Changing a minibinder against a single-stranded DNA-binding protein

The target is the single-stranded DNA-binding protein from Microbacterium.

Target sequence: MIDTVTVVGRVATEPTPGRTSAGVPVTNFRLASTHRRFDAASGSWVDAGTNWFSIAAFRQLAEHARASLRVGDSVIVSGRLRVRPWESNGKQGTSVDIDADTIGHDLRWGTTAYRPSARPSPAEAGESGDHTTADDEARDAWDQPVETEAA

Starting binder sequence: GKKKKYKKKAKNGDIYHLNLLKEDGRSSVIVFLQPEEDAPEHPVALFFYDEKKDEYPPFIDKEMMGDNIKEIKDLALKLLLDFIKE

This is the structural model for those sequences.
């Protein structure tokens, strides 16, 4: 099993498209997260350090992240964590990678215009099975008649 | 957006890469430390300027940069301010 994490920060590098060795679309970018703490001696908030993350988004999320994110954007990322120590030339540090499951803009700092993507239809995907239809029916029963949230 | 890249060897021999980007009224420089020529680059600082807010809160890895902070911070800010004018 793999650890999951949620981080909040700013996009630090231009999202870069690529592909895995298996040909799966990926988009990579760096995320910077600054921590602050209240310092009672000074009566103010001070920097408590910056965490850097290497974010990878896959498949459809890769395309949406590339189209949606710009350097400087405030975002929330949830996904699967990998921690890799490194050492080189007398220096040492830690690389922190997140394979993103979900990415969103942090609306504390701005607004967005949401544009939903089309879902693959069950007929095009070749899927069959009553449980998929049952899940949709159960979800609909709970969501009716609520207007969907705007982005 | 418009991009520029710079390489700076600090006084103690550490190699820094400064990558500038201008896009949508925002300008930035991200700073990477490369511990040696063939090693991976590691992010250590990020500076922003947003022309609407006229502010650029820095993100600095003080521990990793050590004594190089002032030298590299001064360079990054100079390059960023010059880049904003272009």
């Amino acid at each position: 099993m793999i650890d999951t994490v949620t981080v909040v920060g700013r996009v630090a590098t231009e999202p870069t498209p690529g592909r895995t060795s298996a040909g799966v679309p990926v988009t990579n970018f760096r995320l910077a997260s600054t921590h602050r703490r209240f310092d009672a001696a000074s009566g103010s908030w001070v920097d408590a350090g910056t965490n850097w993350f290497s974010i990878a988004a896959f498949r459809q999320l890769a395309e949406h992240a590339r189209a949606s994110l710009r350097v400087g954007d405030s975002v929330i990322v949830s996904g699967r964590l990998r921690v890799r120590p490194w050492e080189s030339n007398g220096k040492q540090g830690t690389s922190v990678d997140i394979d993103a499951d979900t990415i969103g803009h942090d609306l504390r700092w701005g607004t967005t215009a949401y544009r939903p993507s089309a879902r693959p239809s069950p007929a095009e995907a070749g899927e069959s099975g009553d449980h998929t239809t049952a899940d949709d029916e159960a979800r609909d029963a709970w969501d009716q008649p609520v207007e969907t949230e705007a982005a | 957006g418009k991009k520029k890249k710079y390489k700076k060897k600090a006084k103690n021999g550490d190699i820094y890469h400064l990558n500038l980007l201008k896009e949508d009224g925002r300008s930035s420089v991200i700073v990477f430390l490369q511990p040696e020529e063939d090693a991976p680059e590691h992010p250590v600082a990020l500076f922003f300027y947003d022309e609407k807010k006229d502010e650029y809160p820095p993100f600095i890895d003080k521990e990793m940069m050590g004594d190089n902070i002032k030298e590299i911070k001064d360079l990054a800010l100079k390059l960023l301010l010059d880049f904003i004018k272009e």

Every structure and binding effect described here is a computational prediction rather than a measurement.

1. Should I expect Lys3Ser in the binder to leave binding intact, or alter it? Prediction: Alter it, for the worse. Lys3, on the binder's first strand, forms a salt bridge with target Glu14. The short, neutral serine makes no lasting contact, so the lost charge pair is the likely cause. The starting design remains the running best.

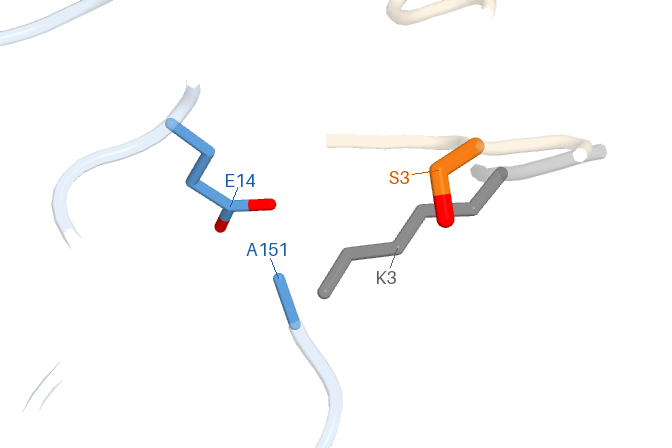
Lys3Ser near target Glu14, with the old side chain in gray, the new one in orange and target residues in blue. Here and below, any dashes link polar atoms that lie close in one sampled model; the text goes by what most predictions agree on, which may be fewer bonds.

2. Is binding lower or higher after Leu46Phe? Prediction: Higher. Leu46, on the binder's fourth strand, rests against target Ala12 and Trp52. Phenylalanine keeps both and also reaches target Arg10 and Val71, while binder Ile30 gives up Ala12 and binder Phe48 gives up Val71. The larger ring probably fills this mostly nonpolar patch better. The change is carried forward.

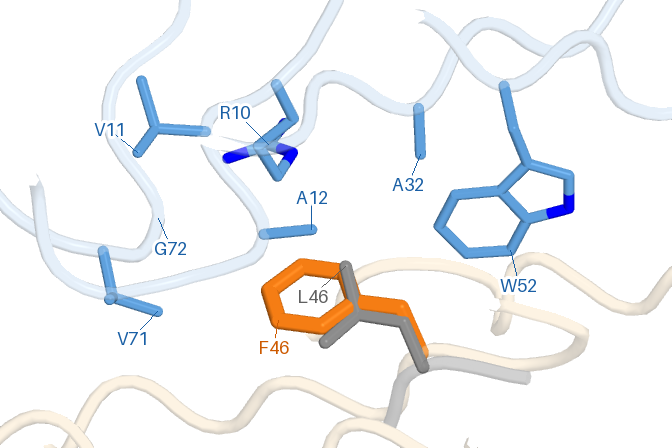
Leu46Phe among target Arg10, Ala12, Trp52 and Val71.

3. Are Lys5Tyr, Pro35Leu and Phe46Tyr together affinity-enhancing, affinity-reducing or affinity-neutral? Prediction: Strongly affinity-reducing. In the running best, binder Lys5 touches target Thr148, and the Pro35 loop lies against target Trp86 and Ser88, with a backbone hydrogen bond to Asn89. The variant cannot be placed reliably on the target. Losing proline may loosen the loop, or a hydroxyl at binder position 46 may suit its nonpolar surroundings poorly, but neither effect is isolated. All three changes are dropped.

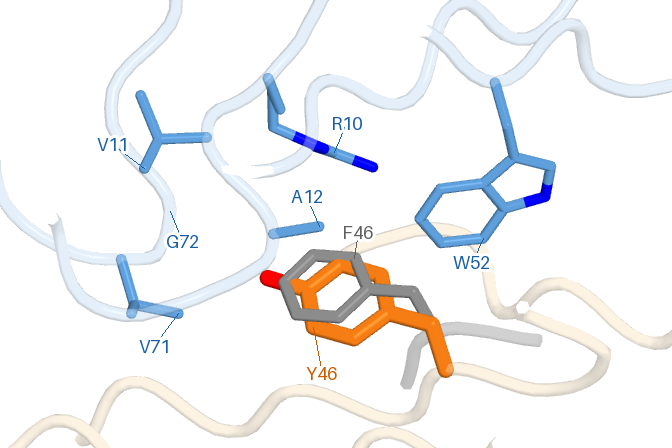
Phe46Tyr with target Arg10, Ala12, Trp52 and Val71.

4. Will Asn19Glu leave binding as it is, or shift it? Prediction: Shift it, for the worse. Neither side chain at this second-strand position holds a contact with the target, and binder Ile30 even regains target Ala12. The contacts do not explain the decline, and Asn19 stays.

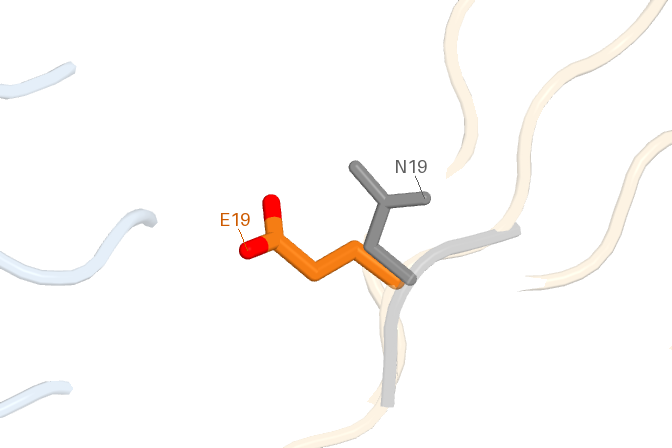
Asn19Glu, with no target residue close enough to draw.

5. Does binding fall or rise with Phe46Gln? Prediction: It falls sharply. Glutamine touches target Ala12 and hydrogen-bonds to its backbone, but loses the ring's contacts with target Arg10, Trp52 and Val71. Other binder contacts adjust, including a new hydrogen bond from Arg26 to the backbone of target Val71. These polar gains apparently cannot replace broad hydrophobic packing, so Phe46 stays.

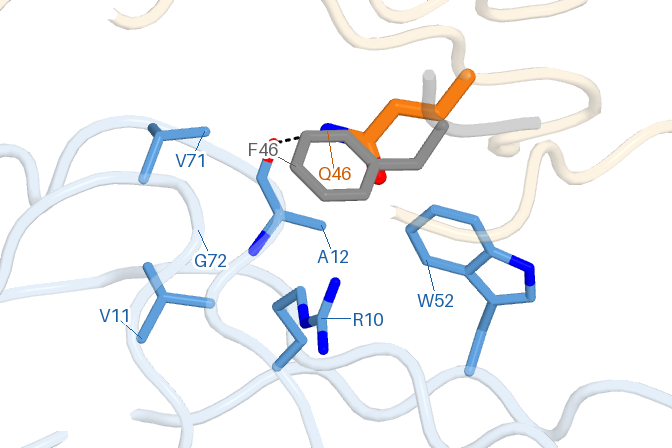
Phe46Gln beside target Arg10, Ala12, Trp52 and Val71.

6. How would you categorise Asp24Asn, Pro57Val and Phe59Leu together: affinity-enhancing, affinity-reducing or affinity-neutral? Prediction: Affinity-enhancing. On the binder's fifth strand, Phe59 spans target Arg10, Ala32, Thr34, Thr50 and Trp52, whereas leucine keeps only Thr34. Target Arg10 leaves binder Tyr56, meets the new Val57 and forms a salt bridge with binder Glu55. Binder position 24 has no stable contact either way. The rearrangement around Arg10 may account for the gain, though no single change can be credited. All three join Leu46Phe in the running best.

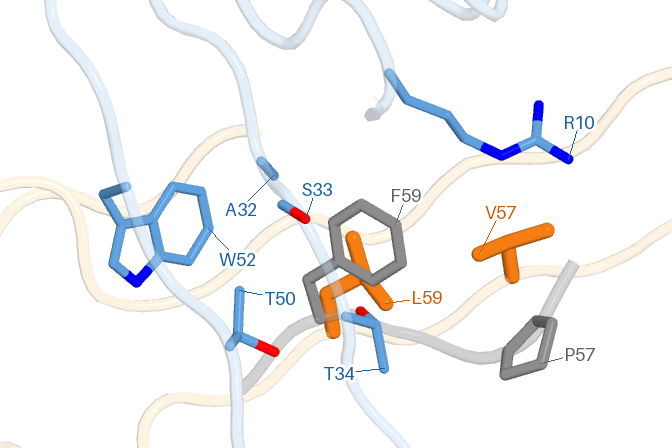
Phe59Leu and Pro57Val with target Arg10, Ala32, Thr34, Thr50 and Trp52.

7. Should I expect Phe32Tyr to preserve binding, or alter it? Prediction: Alter it, for the worse. Either ring, on the binder's third strand, only grazes target Thr13 and Arg30. Nearby, binder Ile30 trades target Trp52 for Ala12, and binder Phe48 gains target Val71. The added hydroxyl may disturb neighbouring packing indirectly. Phe32 is kept.

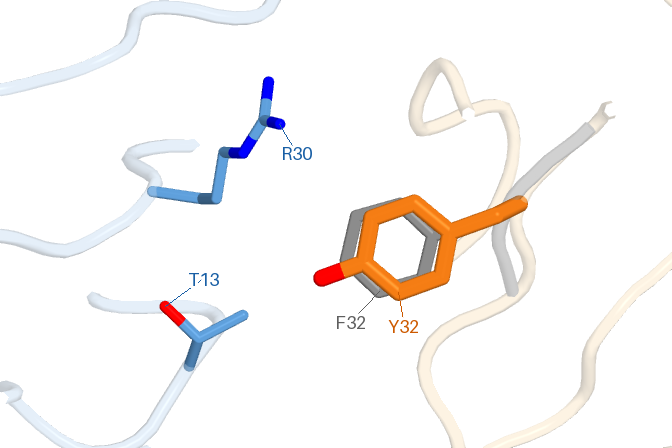
Phe32Tyr near target Thr13 and Arg30.

8. Is binding lower or higher after Leu59Phe, Glu63Lys and Ile69Val? Prediction: Neither; essentially the same. The restored ring again covers target Arg10, Ala32, Thr50 and Trp52 as well as Thr34, while Arg10 exchanges binder Val57 for Phe48. Binder positions 63, in a loop, and 69, in the helix, make no lasting target contact. A broader footprint brings no evident gain here, and the running best stands.

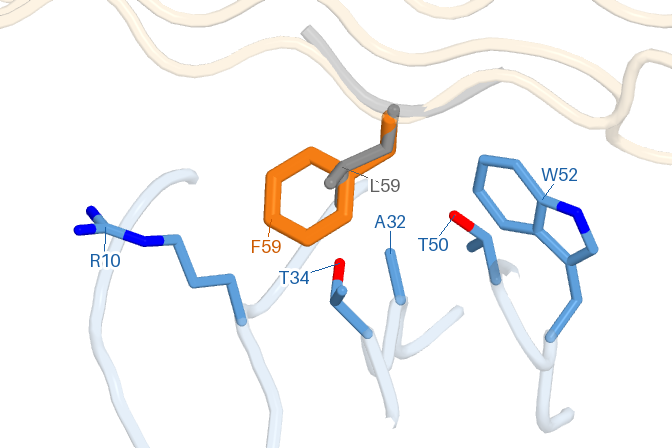
Leu59Phe with target Arg10, Ala32, Thr34, Thr50 and Trp52.

9. Is Asp74Asn affinity-enhancing, affinity-reducing or affinity-neutral? Prediction: Affinity-neutral. This position in the binder's helix has no steady partner on the target before or after, which probably explains why its charge matters little. The change is not adopted.

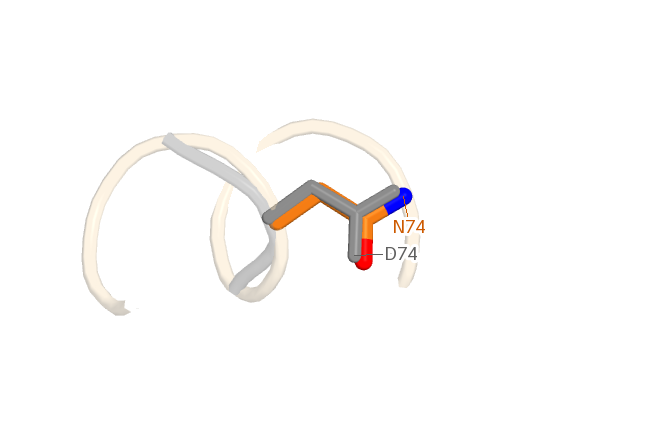
Asp74Asn, with no target residue near enough to show.

10. Would Arg26Asn, Ile30Trp and Phe48Pro leave binding intact, or shift it? Prediction: Shift it, much for the worse. In the running best, Arg26 forms a salt bridge with target Asp73, Ile30 sits against target Thr13 and Trp52, and Phe48 covers target Gly72. No dependable bound arrangement emerges for the variant. The lost charge, the bulk of tryptophan and proline's disruption of strand hydrogen bonding could each contribute. None is kept.

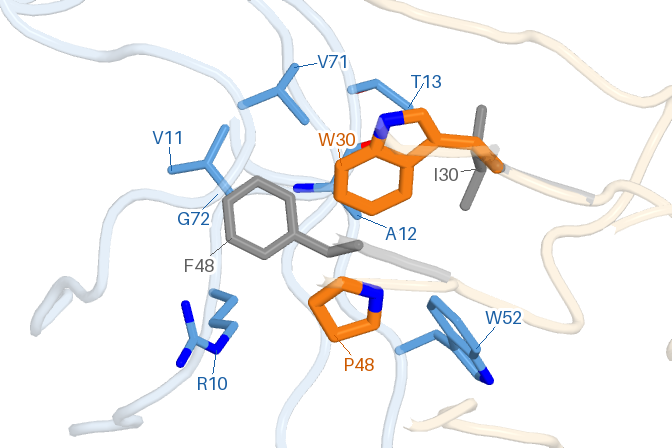
Ile30Trp and Phe48Pro, laid onto the earlier design's pose, with target Thr13, Trp52, Val71 and Gly72.

11. Is binding weaker or stronger after Glu55Asn? Prediction: Weaker. Binder Glu55 pairs with the positive charge of target Arg10, and the shorter, neutral asparagine loses that contact. Because the change is made alone, it supports the idea that the salt bridge gained in round 6 is useful. Glu55 stays.

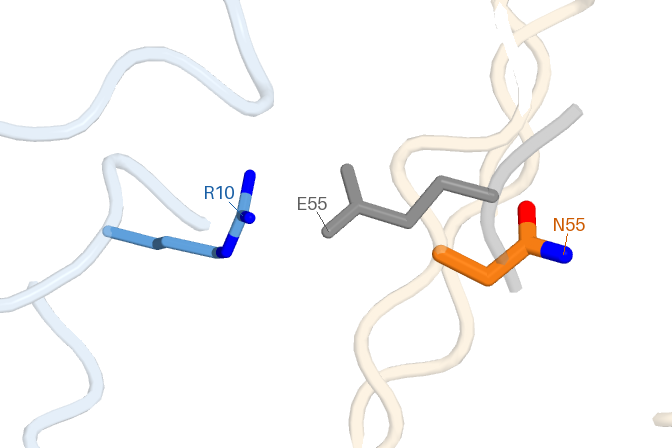
Glu55Asn beside target Arg10.

12. Do Gly1Ser, Lys53Ala and Leu59Phe together count as affinity-enhancing, affinity-reducing or affinity-neutral? Prediction: Affinity-neutral. Alanine removes a hydrogen bond from the binder's Lys53 loop to the backbone of target Trp109. Phe59 recovers its wide footprint as binder Val57 loses target Arg10, and binder position 1 stays unengaged. These effects may be small or may cancel. The running best is retained.

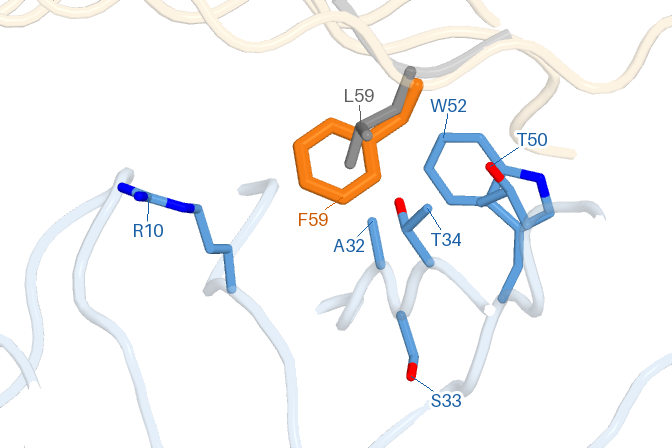
Leu59Phe among target Arg10, Ala32, Thr34, Thr50 and Trp52.

13. Should I expect Lys8Tyr, Pro40Glu and Leu59Phe to leave binding intact, or alter it? Prediction: Leave it intact. Glu40 gives a binder loop a new salt bridge with target Arg84, while binder position 8 makes no stable contact. Phe59 meets target Arg10, Ala32 and Thr50 instead of Thr34, and binder Val57 again loses Arg10. An extra charge pair evidently does not guarantee a gain, and the changes are set aside.

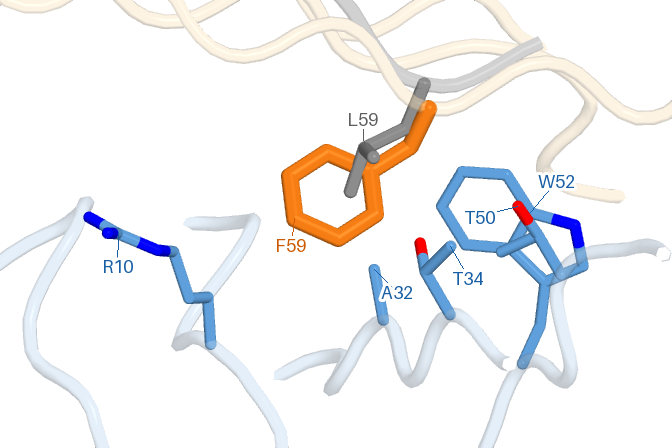
Leu59Phe near target Arg10, Ala32, Thr34, Thr50 and Trp52.

14. Does Glu23Asp lower or raise binding? Prediction: Neither; it stays about the same. Glu23, on the binder's second strand, lies near the similarly charged target Glu14. The shorter aspartate avoids that approach and just brushes target Arg70, so the repulsion seems to cost little. Glu23 remains.

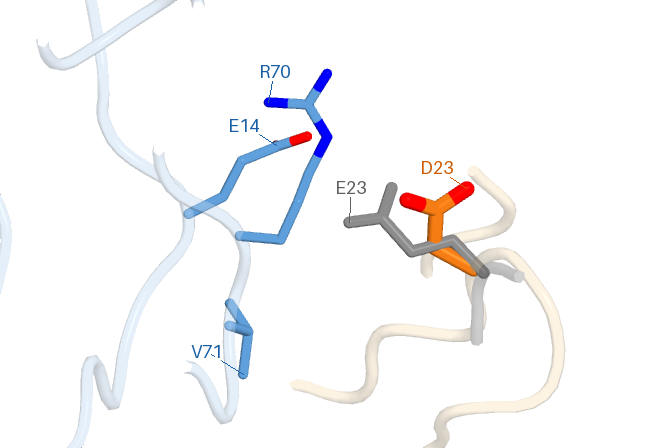
Glu23Asp with target Glu14, Arg70 and Val71.

15. Which describes Val44Glu: affinity-enhancing, affinity-reducing or affinity-neutral? Prediction: Affinity-reducing. Both side chains, on the binder's fourth strand, only skim target Trp52. Binder Met64 loses target Trp86, although binder Ile30 gains target Ala12 and binder Glu41 gains a backbone hydrogen bond with target Arg30. Replacing a strand-favoring, nonpolar valine with a charged residue may unsettle the packing. Val44 stays.

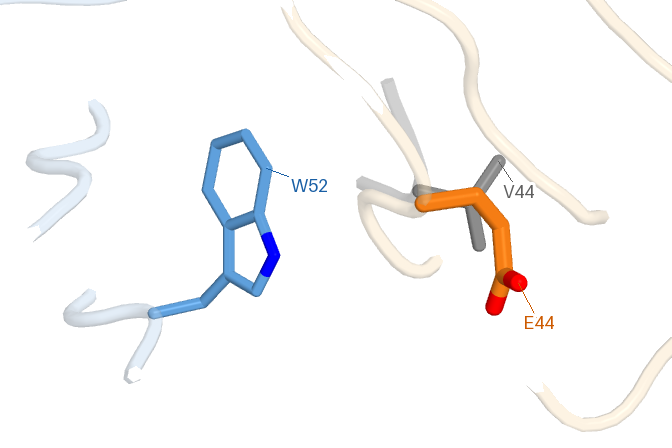
Val44Glu beside target Trp52.

16. Will Glu23Phe, Ser28Arg and Phe46Ser preserve binding, or shift it? Prediction: Shift it, greatly for the worse. Beforehand, binder Glu23 is near target Glu14, Ser28 grazes target Val71, and Phe46 presses on target Ala12, Trp52 and Val71. The variant's placement is too uncertain to read contacts from. Loss of the ring is a plausible cause, given round 5, but the larger residues at binder positions 23 and 28 may also interfere. The set is discarded.

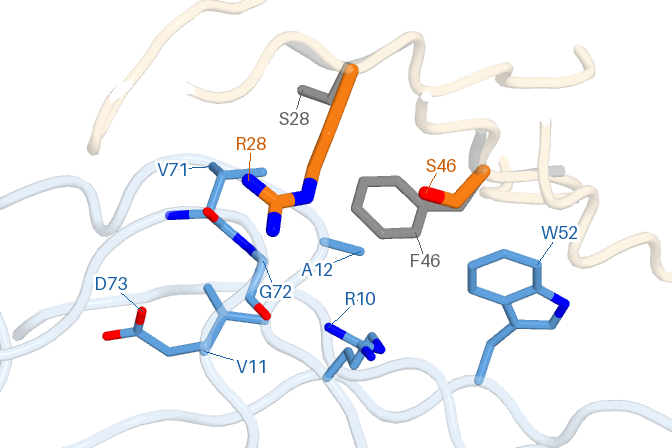
Phe46Ser and Ser28Arg, laid onto the earlier design's pose, with target Ala12, Trp52, Val71 and Asp73.

17. Is binding lower or higher after Phe32Tyr, Pro43Gln and Asp61Arg? Prediction: Much lower. Binder Pro43 rests on target Arg30 and Trp52; glutamine keeps Trp52 and hydrogen-bonds to the backbone of target Ala12, but loses Arg30. Binder Arg61 touches Trp52 more fully than aspartate does, yet brings a positive charge close to Arg30. Binder Ile30 also loses Trp52, and binder Pro35 loses target Trp86. Repulsion and lost packing may both contribute, as may Phe32Tyr, which is unfavorable alone. None is carried forward.

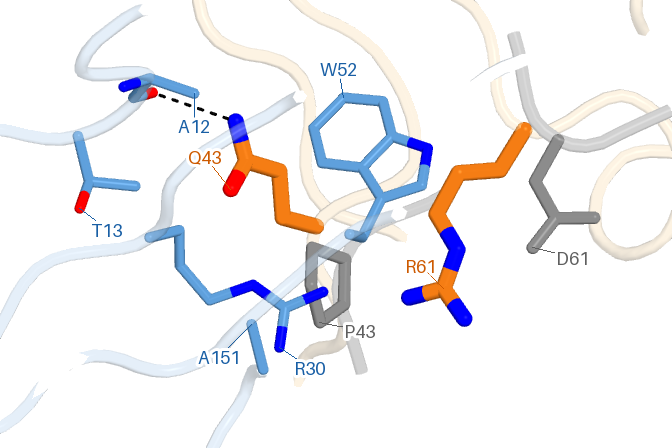
Pro43Gln and Asp61Arg with target Ala12, Thr13, Arg30 and Trp52.

The best design overall comes from round 6. It carries Asp24Asn, Leu46Phe, Pro57Val and Phe59Leu, and is predicted to bind far better than the start, with a confidently modelled interface.

Final binder sequence: GKKKKYKKKAKNGDIYHLNLLKENGRSSVIVFLQPEEDAPEHPVAFFFYDEKKDEYVPLIDKEMMGDNIKEIKDLALKLLLDFIKE

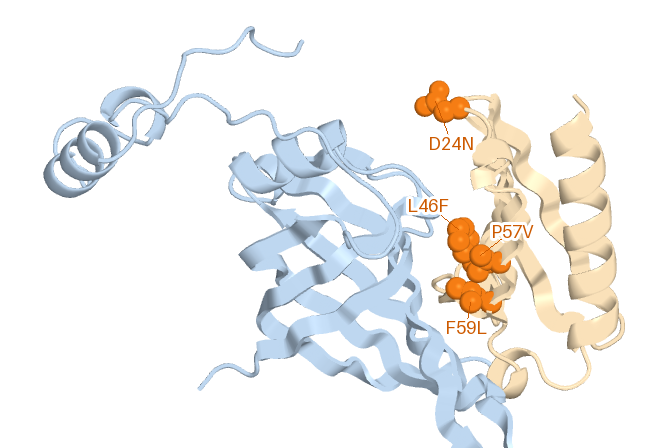
The whole final complex, with the target pale blue, the binder pale orange and side chains that differ from the start as orange spheres.

The predictions favor a binder that lays nonpolar strand residues across target Ala12, Trp52 and Val71. Binder position 46 is the clearest case: phenylalanine does better than leucine and far better than glutamine. They also favor complementary charges around this patch, with binder Lys3 facing target Glu14 and binder Glu55 facing target Arg10. With Val57 present, binder position 59 appears to accept either leucine or phenylalanine.

The modelled interface also uses binder Arg26 against target Asp73, the binder's nonpolar Ile30, Pro43 and Phe48 around the central patch, and binder Pro35, His42 and Met64 against target Trp86, though none of these is tested alone.

The predictions argue against small or polar replacements for binder Phe46, a hydroxyl on binder Phe32, and glutamate at binder positions 19 or 44. More tentatively, because the evidence comes from combined changes, they disfavor proline at binder position 48 and a positive charge beside target Arg30.